Student: The site on CutA, a bacterial divalent-cation tolerance protein, mixes glutamates with aromatic rings and exposed loop backbone. How does a nanobody cover those rings while giving the charged and polar groups partners to replace water?

The target sequence is: MTVAAADVRIVLSTAGSREEAERIAHTLVEERLAACVNLAPGLTSIYRWQEKIESAEEVLLLIKTSARHLENLEAALKRLHSYEVPELLILRVESGSREYLDWLAGCLRPGI

The starting nanobody is: QVQLQESGGGLVQAGGSLRLSCAASGSSISDLTAGWYRQAPGKQRELVAAIKTDGNTVYANSVKGRFTISRDNAANTVYLQMNSLKPEDTAVYYCNVGPPFGHSAAGKYWGQGTQVTVSS

The predicted pose of the binder on its target:
Amino acid sequence: MTVAAADVRIVLSTAGSREEAERIAHTLVEERLAACVNLAPGLTSIYRWQEKIESAEEVLLLIKTSARHLENLEAALKRLHSYEVPELLILRVESGSREYLDWLAGCLRPGI
Amino acid sequence: QVQLQESGGGLVQAGGSLRLSCAASGSSISDLTAGWYRQAPGKQRELVAAIKTDGNTVYANSVKGRFTISRDNAANTVYLQMNSLKPEDTAVYYCNVGPPFGHSAAGKYWGQGTQVTVSS
């Protein structure tokens, strides 16, 4: 089955530790809600909280999925993540190689 | 401002139990996600358990079925019941509470930590 790039989504999230990021990533791939999750450590998050600018080390989760899986992916992230409201930003993919997009589609849960 | 103080750590034999407490002062923590983290020597701090404002809980795979996080909002306190302890549970345990949105593990209020040592 061929998947158009417009159906592919990259979802960005963060976690406070490598262990948590790995647990979330492993579950998303196991449940076929993501084809792949890249984990990027060394992320410094700078943000405002309670009138103060704060920083912390986090791990970036770069989640590759499709538009039709987003509802279930969002529900899974909320269930799995220790953050009350985890970061969840969704990006469209303009283009990608045919072979990679076909592999991505084959990894995801069929028949939603 | 919130100040957190952990207690309940100590030395325990493998298979034993401990109950950690995290008492908060300064402000109510009822509207904040609370959690327990641990750090063994030479390792990064890792999530053990979290309890959200709606009562939902999240556990690290290594402690599921053995540890239980709970909170008593009237006492402004978070607990960690630790059963069936193993030597690999040895670490300094930290409680935290933090913002409800975004990078909530970062910039949270943290306690000073309590040592848990599990002997074989």
């Amino acid at each position: 089955m061929t998947v158009a790039a417009a159906d592919v989504r990259i979802v960005l999230s963060t976690a406070g530790s490598r262990e948590e990021a790995e647990r979330i990533a492993h579950t998303l791939v196991e449940e076929r809600l993501a084809a792949c999750v890249n984990l990027a450590p060394g992320l410094t998050s700078i943000y405002r909280w309670q009138e103060k600018i704060e920083s912390a080390e986090e791990v970036l989760l770069l989640i590759k999925t499709s538009a039709r899986h987003l509802e279930n992916l969002e529900a899974a992230l909320k269930r799995l993540h220790s953050y009350e409201v985890p970061e969840l930003l969704i990006l469209r993919v303009e283009s990608g190689s045919r072979e990679y997009l076909d592999w991505l589609a084959g990894c995801l849960r069929p028949g939603i | 401002q919130v100040q957190l103080q952990e207690s309940g750590g100590g030395l325990v034999q493998a298979g034993g139990s401990l109950r950690l407490s995290c008492a908060a002062s300064g402000s109510s923590i009822s509207d904040l996600t609370a959690g327990w983290y641990r750090q063994a020597p030479g390792k990064q701090r890792e999530l053990v358990a979290a309890i959200k404002t709606d009562g939902n809980t999240v556990y690290a795979n290594s402690v599921k079925g053995r540890f239980t996080i709970s909170r008593d909002n009237a006492a402004n306190t978070v607990y960690l019941q630790m059963n069936s302890l193993k030597p690999e549970d040895t670490a300094v345990y930290y409680c935290n509470v933090g913002p409800p949105f975004g990078h909530s593990a970062a910039g949270k209020y943290w306690g000073q930590g309590t040592q848990v040592t599990v002997s074989s």

Tutor: Every outcome here is a judgment of a computed structure, and neither has been checked by experiment. Initially, the binder's CDR2 loop lies against target Ser82 and Glu84, while CDR3 reaches target Tyr47, Trp49, Glu58 and Val85. Each candidate edits the parent sequence, meaning the best binder so far, and is compared with it.

Student: What happens with D54K, V58E, P99V and H103L?

Tutor: The candidate ranks far worse. In the parent sequence, binder His103 hydrogen-bonds to target Glu58, which leucine's side chain cannot do. Replacing binder Asp54 removes a like charge near target Glu84, but the candidate has no reliable pose in which to judge either effect.

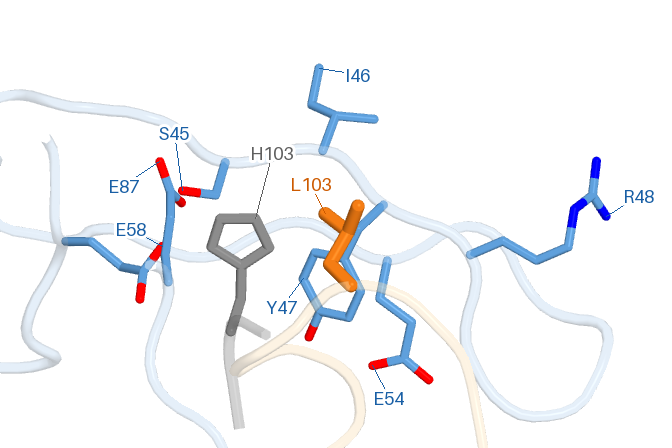
H103L on the earlier pose near target Tyr47 and Glu58, with the old side chain gray, the new orange and target residues blue. Dashes in these pictures mark polar contacts in a single prediction; the description keeps to bonds found in a majority of the models.

Student: And L32N, T33Y, T53I and S104E?

Tutor: The modelled interface deteriorates sharply, leaving the binder's placement uncertain. Both replaced threonines hydrogen-bond to target Glu84 in the parent sequence. Losing them while adding an acid near an acidic surface may be costly.

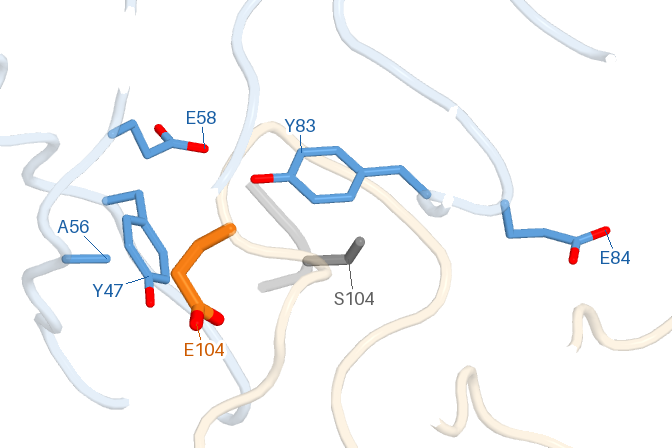
S104E beside target Tyr47, Glu58 and Tyr83.

Student: How about L32I, V58T, F101M and G102S?

Tutor: This ranks worse. The edits alter residues that lie against target Trp49, Leu80, Ser82 and Val85, including binder Gly102, whose backbone bonds to that of target Val85. The new contacts are too uncertain to explain the loss.

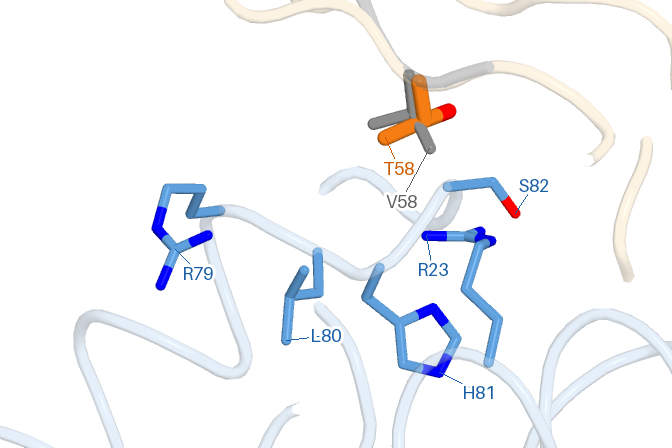
V58T near target Leu80 and Ser82.

Student: What do V58Q and Y109L do?

Tutor: The modelled interface deteriorates, and no dependable pose emerges. Binder Val58 originally rests on target Leu80 and Ser82, while binder Tyr109 meets target Trp49 and hydrogen-bonds to target Gln50. Leucine offers neither tyrosine's ring nor its hydroxyl, which may contribute.

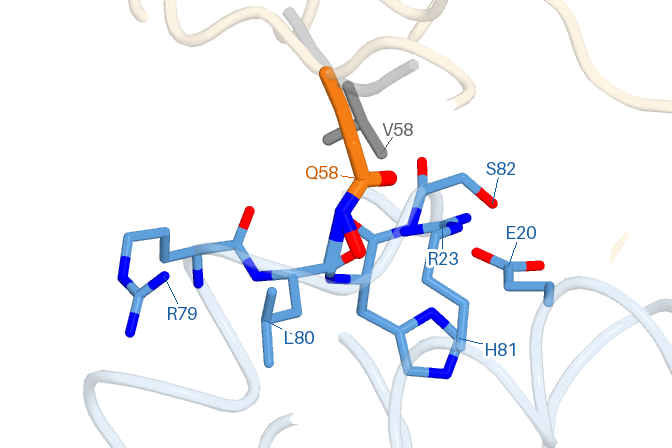
V58Q near target Arg23, Leu80 and Ser82.

Student: Suppose the edits are G98V, G107I and Y109W?

Tutor: That candidate also ranks worse, with its placement unresolved. The two CDR3 glycines make little target contact, so branched replacements might disturb the loop's shape, though the tryptophan could equally be responsible.

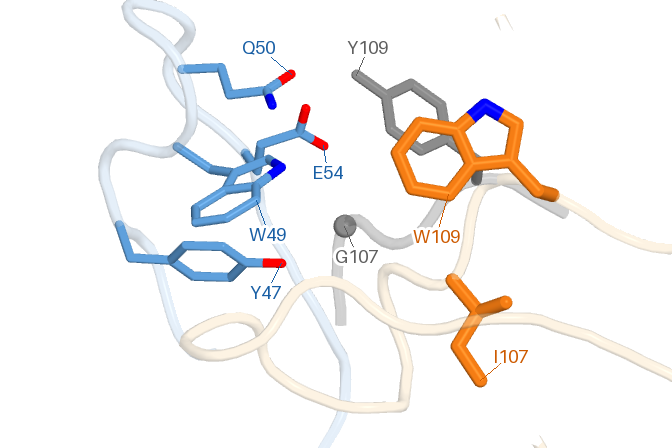
Y109W and G107I near target Trp49 and Gln50.

Student: What about P100R, F101S, G102A and A105K?

Tutor: The modelled interface improves, and this becomes the parent sequence. The binder shifts: its Ser101 meets target Trp49, its Lys105 settles against target Gly16, and its Asn56 bonds to the backbone of target Arg79. Meanwhile, backbone bonds to target Val85 and some packing on target Ser82 disappear. Added positive charge plausibly suits this acidic site, but no single edit can take the credit.

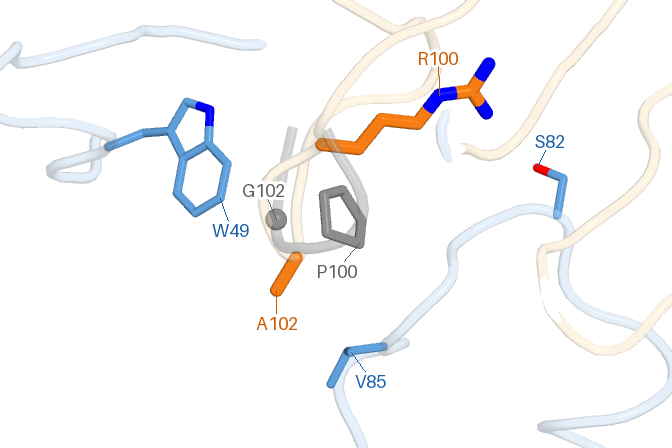
P100R and G102A near target Trp49, Ser82 and Val85, with the old binder laid onto the new pose.

Student: From there, how do T33N and Y59D fare?

Tutor: They rank far worse. Binder Thr33, in CDR1, hydrogen-bonds to target Glu84 in the parent sequence, while binder Tyr59 only grazes target Arg23. Without a trustworthy new pose, the cause stays open.

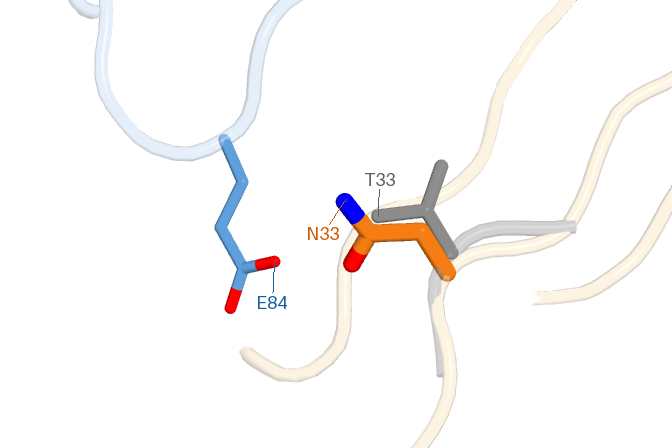
T33N beside target Glu84.

Student: And T53R, A102I, H103Y and S104F?

Tutor: The modelled interface deteriorates greatly. Binder Thr53, His103 and Ser104 hydrogen-bond to target Glu84, Glu58 and Tyr47, respectively. Larger replacements may not fit those polar contacts, although the candidate cannot be placed reliably.

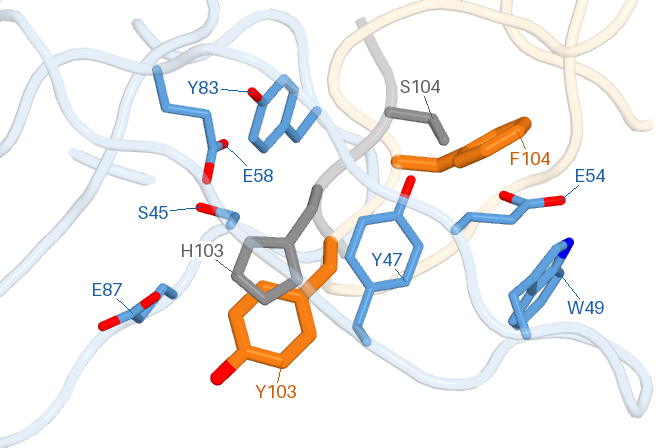
H103Y and S104F near target Tyr47, Trp49 and Glu58.

Student: What comes of V58L and A102W?

Tutor: A far worse ranking, again without a settled pose. Binder Val58 rests on target Ser82, and binder Ala102 lightly brushes target Tyr83 and Val85. Such light contact need not mean there is room for tryptophan.

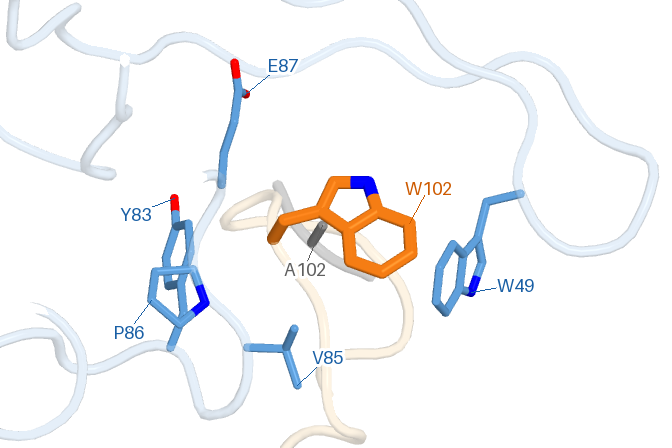
A102W near target Tyr83, Val85 and Glu87.

Student: How about T53V, V58I and H103F?

Tutor: The candidate ranks worse. Binder Ile58 gains packing against target Leu80 and His81, but binder Val53 lacks the hydroxyl that bonded to target Glu84. Binder Phe103 lies against target Trp49 and Val85, giving up histidine's place by target Ser45, Tyr47 and Glu58. The new nonpolar contacts seem not to repay the lost hydrogen bonds.

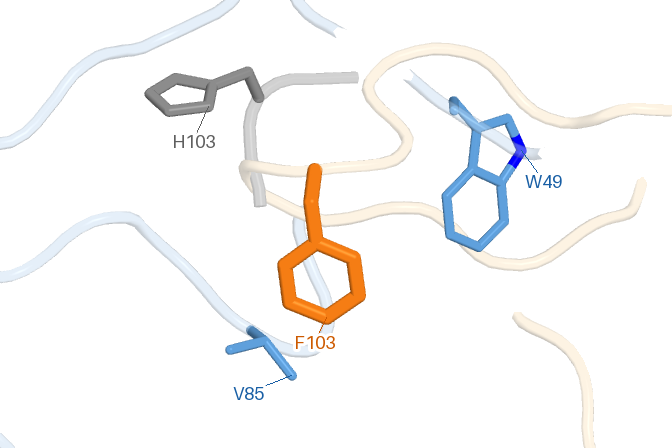
H103F near target Trp49 and Val85, with the old binder laid onto the new pose.

Student: What happens with T33S, D54N and S104K?

Tutor: The modelled interface improves greatly, and all three edits enter the parent sequence. Where serine hydrogen-bonded to target Tyr47, binder Lys104 lies along target Tyr47 and Trp49 and forms a salt bridge with target Glu54. Lysine seems well matched, offering a hydrocarbon stem to the rings and a charged tip to the acid. Binder Ser33 loses the bond to target Glu84, while binder Asn54 removes a negative charge without making steady contact. Their separate contributions are unknown.

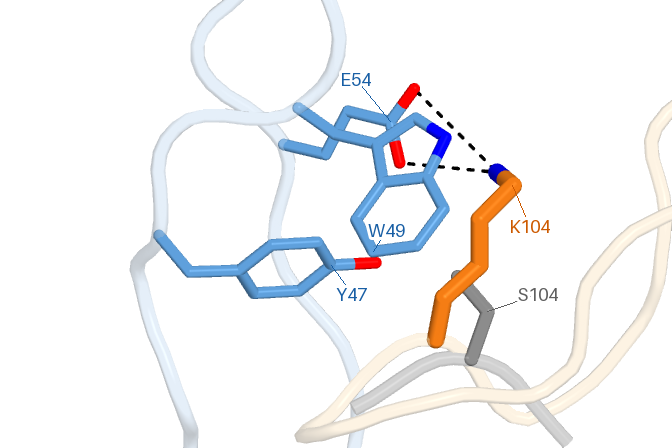
S104K beside target Tyr47, Trp49 and Glu54.

Student: And S33T, T53R, R100L and S101L?

Tutor: That ranks far worse, even though binder Thr33 regains its bond to target Glu84 and binder Arg53 forms a salt bridge there. Binder Leu100 keeps arginine's contacts without its charge, binder Leu101 loses serine's bond to the backbone of target Val85, and binder Lys104 leaves target Tyr47. Those losses may outweigh the gains.

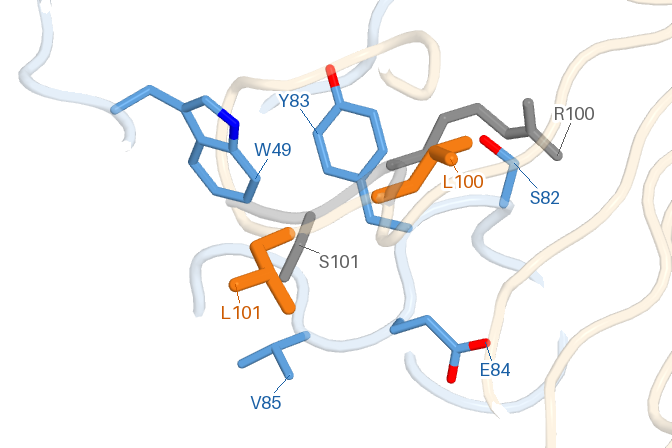
R100L and S101L near target Trp49, Tyr83 and Val85.

Student: What do Y59R, S101T and K105L give?

Tutor: The modelled interface deteriorates. Binder Leu105 still touches target Gly16 but cannot reproduce lysine's hydrogen bonds to the backbone of target Gly16 and Glu57, a plausible cost. Binder Thr101 trades its bond to target Val85 for packing, and binder Lys104 slips off target Tyr47. Binder position 59 only skims target Arg23 either way.

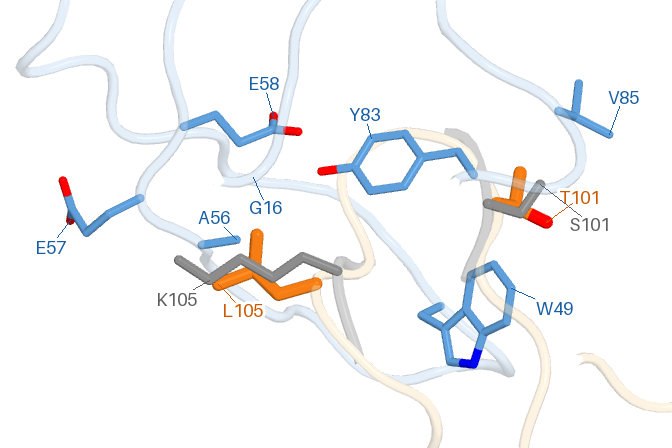
K105L and S101T near target Gly16, Glu57 and Val85.

Student: How do V58S, Y59T, S101L and K104P compare?

Tutor: They rank far worse, with no credible pose. Proline cannot replace binder Lys104's salt bridge to target Glu54, and it constrains the CDR3 backbone. That is a reasonable suspect, though three other edits accompany it.

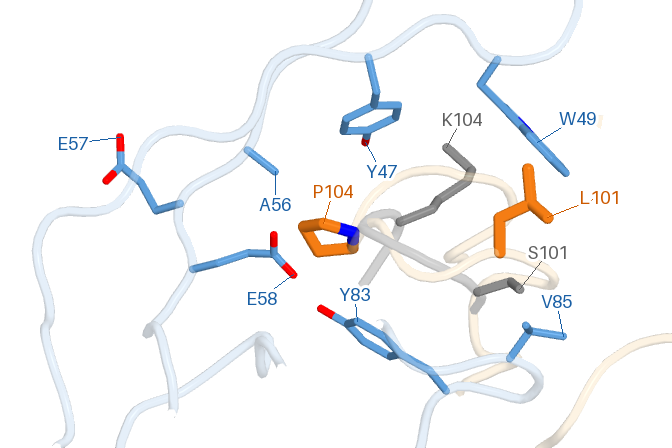
K104P and S101L near target Tyr47, Trp49 and Val85.

Student: What about S33G, A102D and K104R?

Tutor: The modelled interface deteriorates markedly. Binder Asp102 keeps alanine's backbone bond to target Val85 and adds a hydrogen bond to target Thr14, but it sits close to target Glu58 and Glu87, where repulsion is likely. Binder Arg104 retains the salt bridge yet loses contact with target Tyr47. Binder position 33 remains marginal.

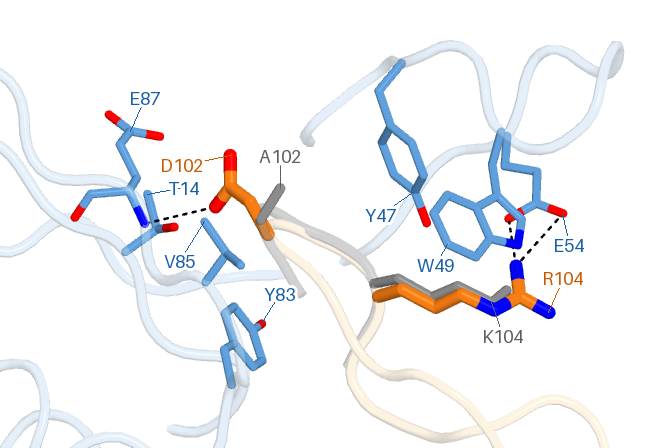
A102D and K104R near target Thr14, Glu54 and Glu87.

Student: And S101F, A102G and K104S?

Tutor: This candidate ranks far worse. Binder Ser104 hardly reaches the target's rings and loses the salt bridge to target Glu54. Binder Phe101 adds packing but loses serine's bond to target Val85, while binder Gly102 preserves its own backbone bond there. The lost polar contacts and ring coverage are the likelier causes.

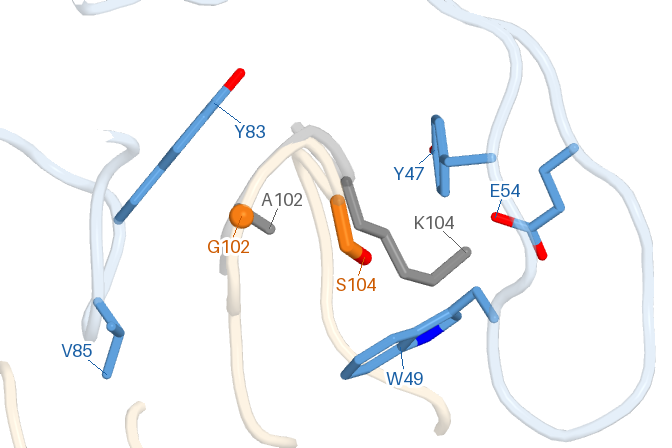
K104S and A102G near target Tyr47, Trp49, Glu54 and Val85.

Student: What happens with P99D and A102G?

Tutor: The candidate ranks better and becomes the parent sequence. Binder Asp99 lies against target Trp49 as proline did, and binder Gly102 keeps the backbone bond to target Val85. Nearby, binder Arg100 moves from target Tyr83 to hydrogen-bond with target Ser82, binder Ser101 swaps its bond to target Val85 for packing, and binder Lys104 leaves target Tyr47. A more flexible loop may permit this rearrangement, but the contacts do not clearly explain the gain. Those last two changes also appear in losing candidates, so neither seems decisive alone.

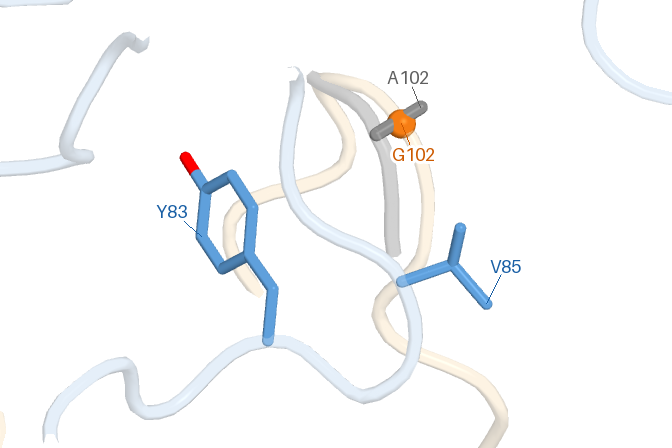
A102G beside target Tyr83 and Val85.

Student: Which design is best overall?

Tutor: That one, carrying T33S, D54N, P99D, P100R, F101S, S104K and A105K, with binder Gly102 restored. It ranks far better than the start, and its interface is confidently predicted.

Its sequence is: QVQLQESGGGLVQAGGSLRLSCAASGSSISDLSAGWYRQAPGKQRELVAAIKTNGNTVYANSVKGRFTISRDNAANTVYLQMNSLKPEDTAVYYCNVGDRSGHKKAGKYWGQGTQVTVSS

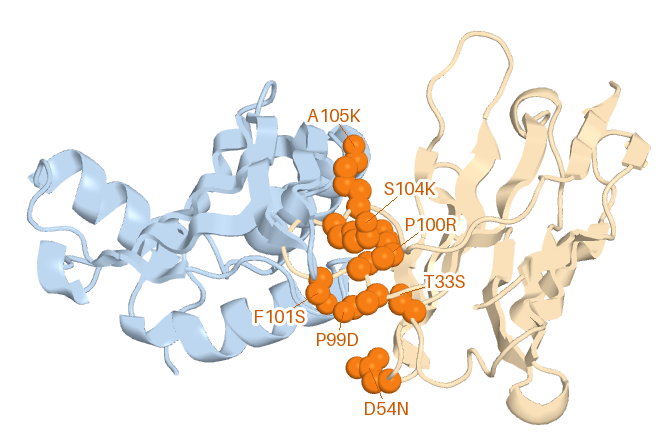
The final complex, with the target pale blue, the binder pale orange and side chains that differ from the start as orange spheres.

Student: So what does this target want from a binder?

Tutor: The predictions favor a CDR3 that combines positive charge with hydrogen bonding, though grouped edits make each preference an inference. They favor lysine at binder position 104, spanning target Trp49 and Glu54, and at 105, reaching the backbone of target Gly16 and Glu57. Binder Arg100 engages target Ser82, and binder His103 supplies a polar ring for target Thr14 and Glu58. Small residues at binder positions 101 and 102 suit the approach to target Val85.

In CDR2, they favor keeping binder Thr53 for target Glu84, binder Lys52 and Asn56 for the target's backbone, and compact binder Val58 against target Ser82. They disfavor bulk or an acid at binder position 102, and hydrophobic replacements for the hydrogen-bonding side chains. Charge depends on location: aspartate is accommodated at binder position 99, beside target Trp49, but is best kept away from target Glu58 and Glu87.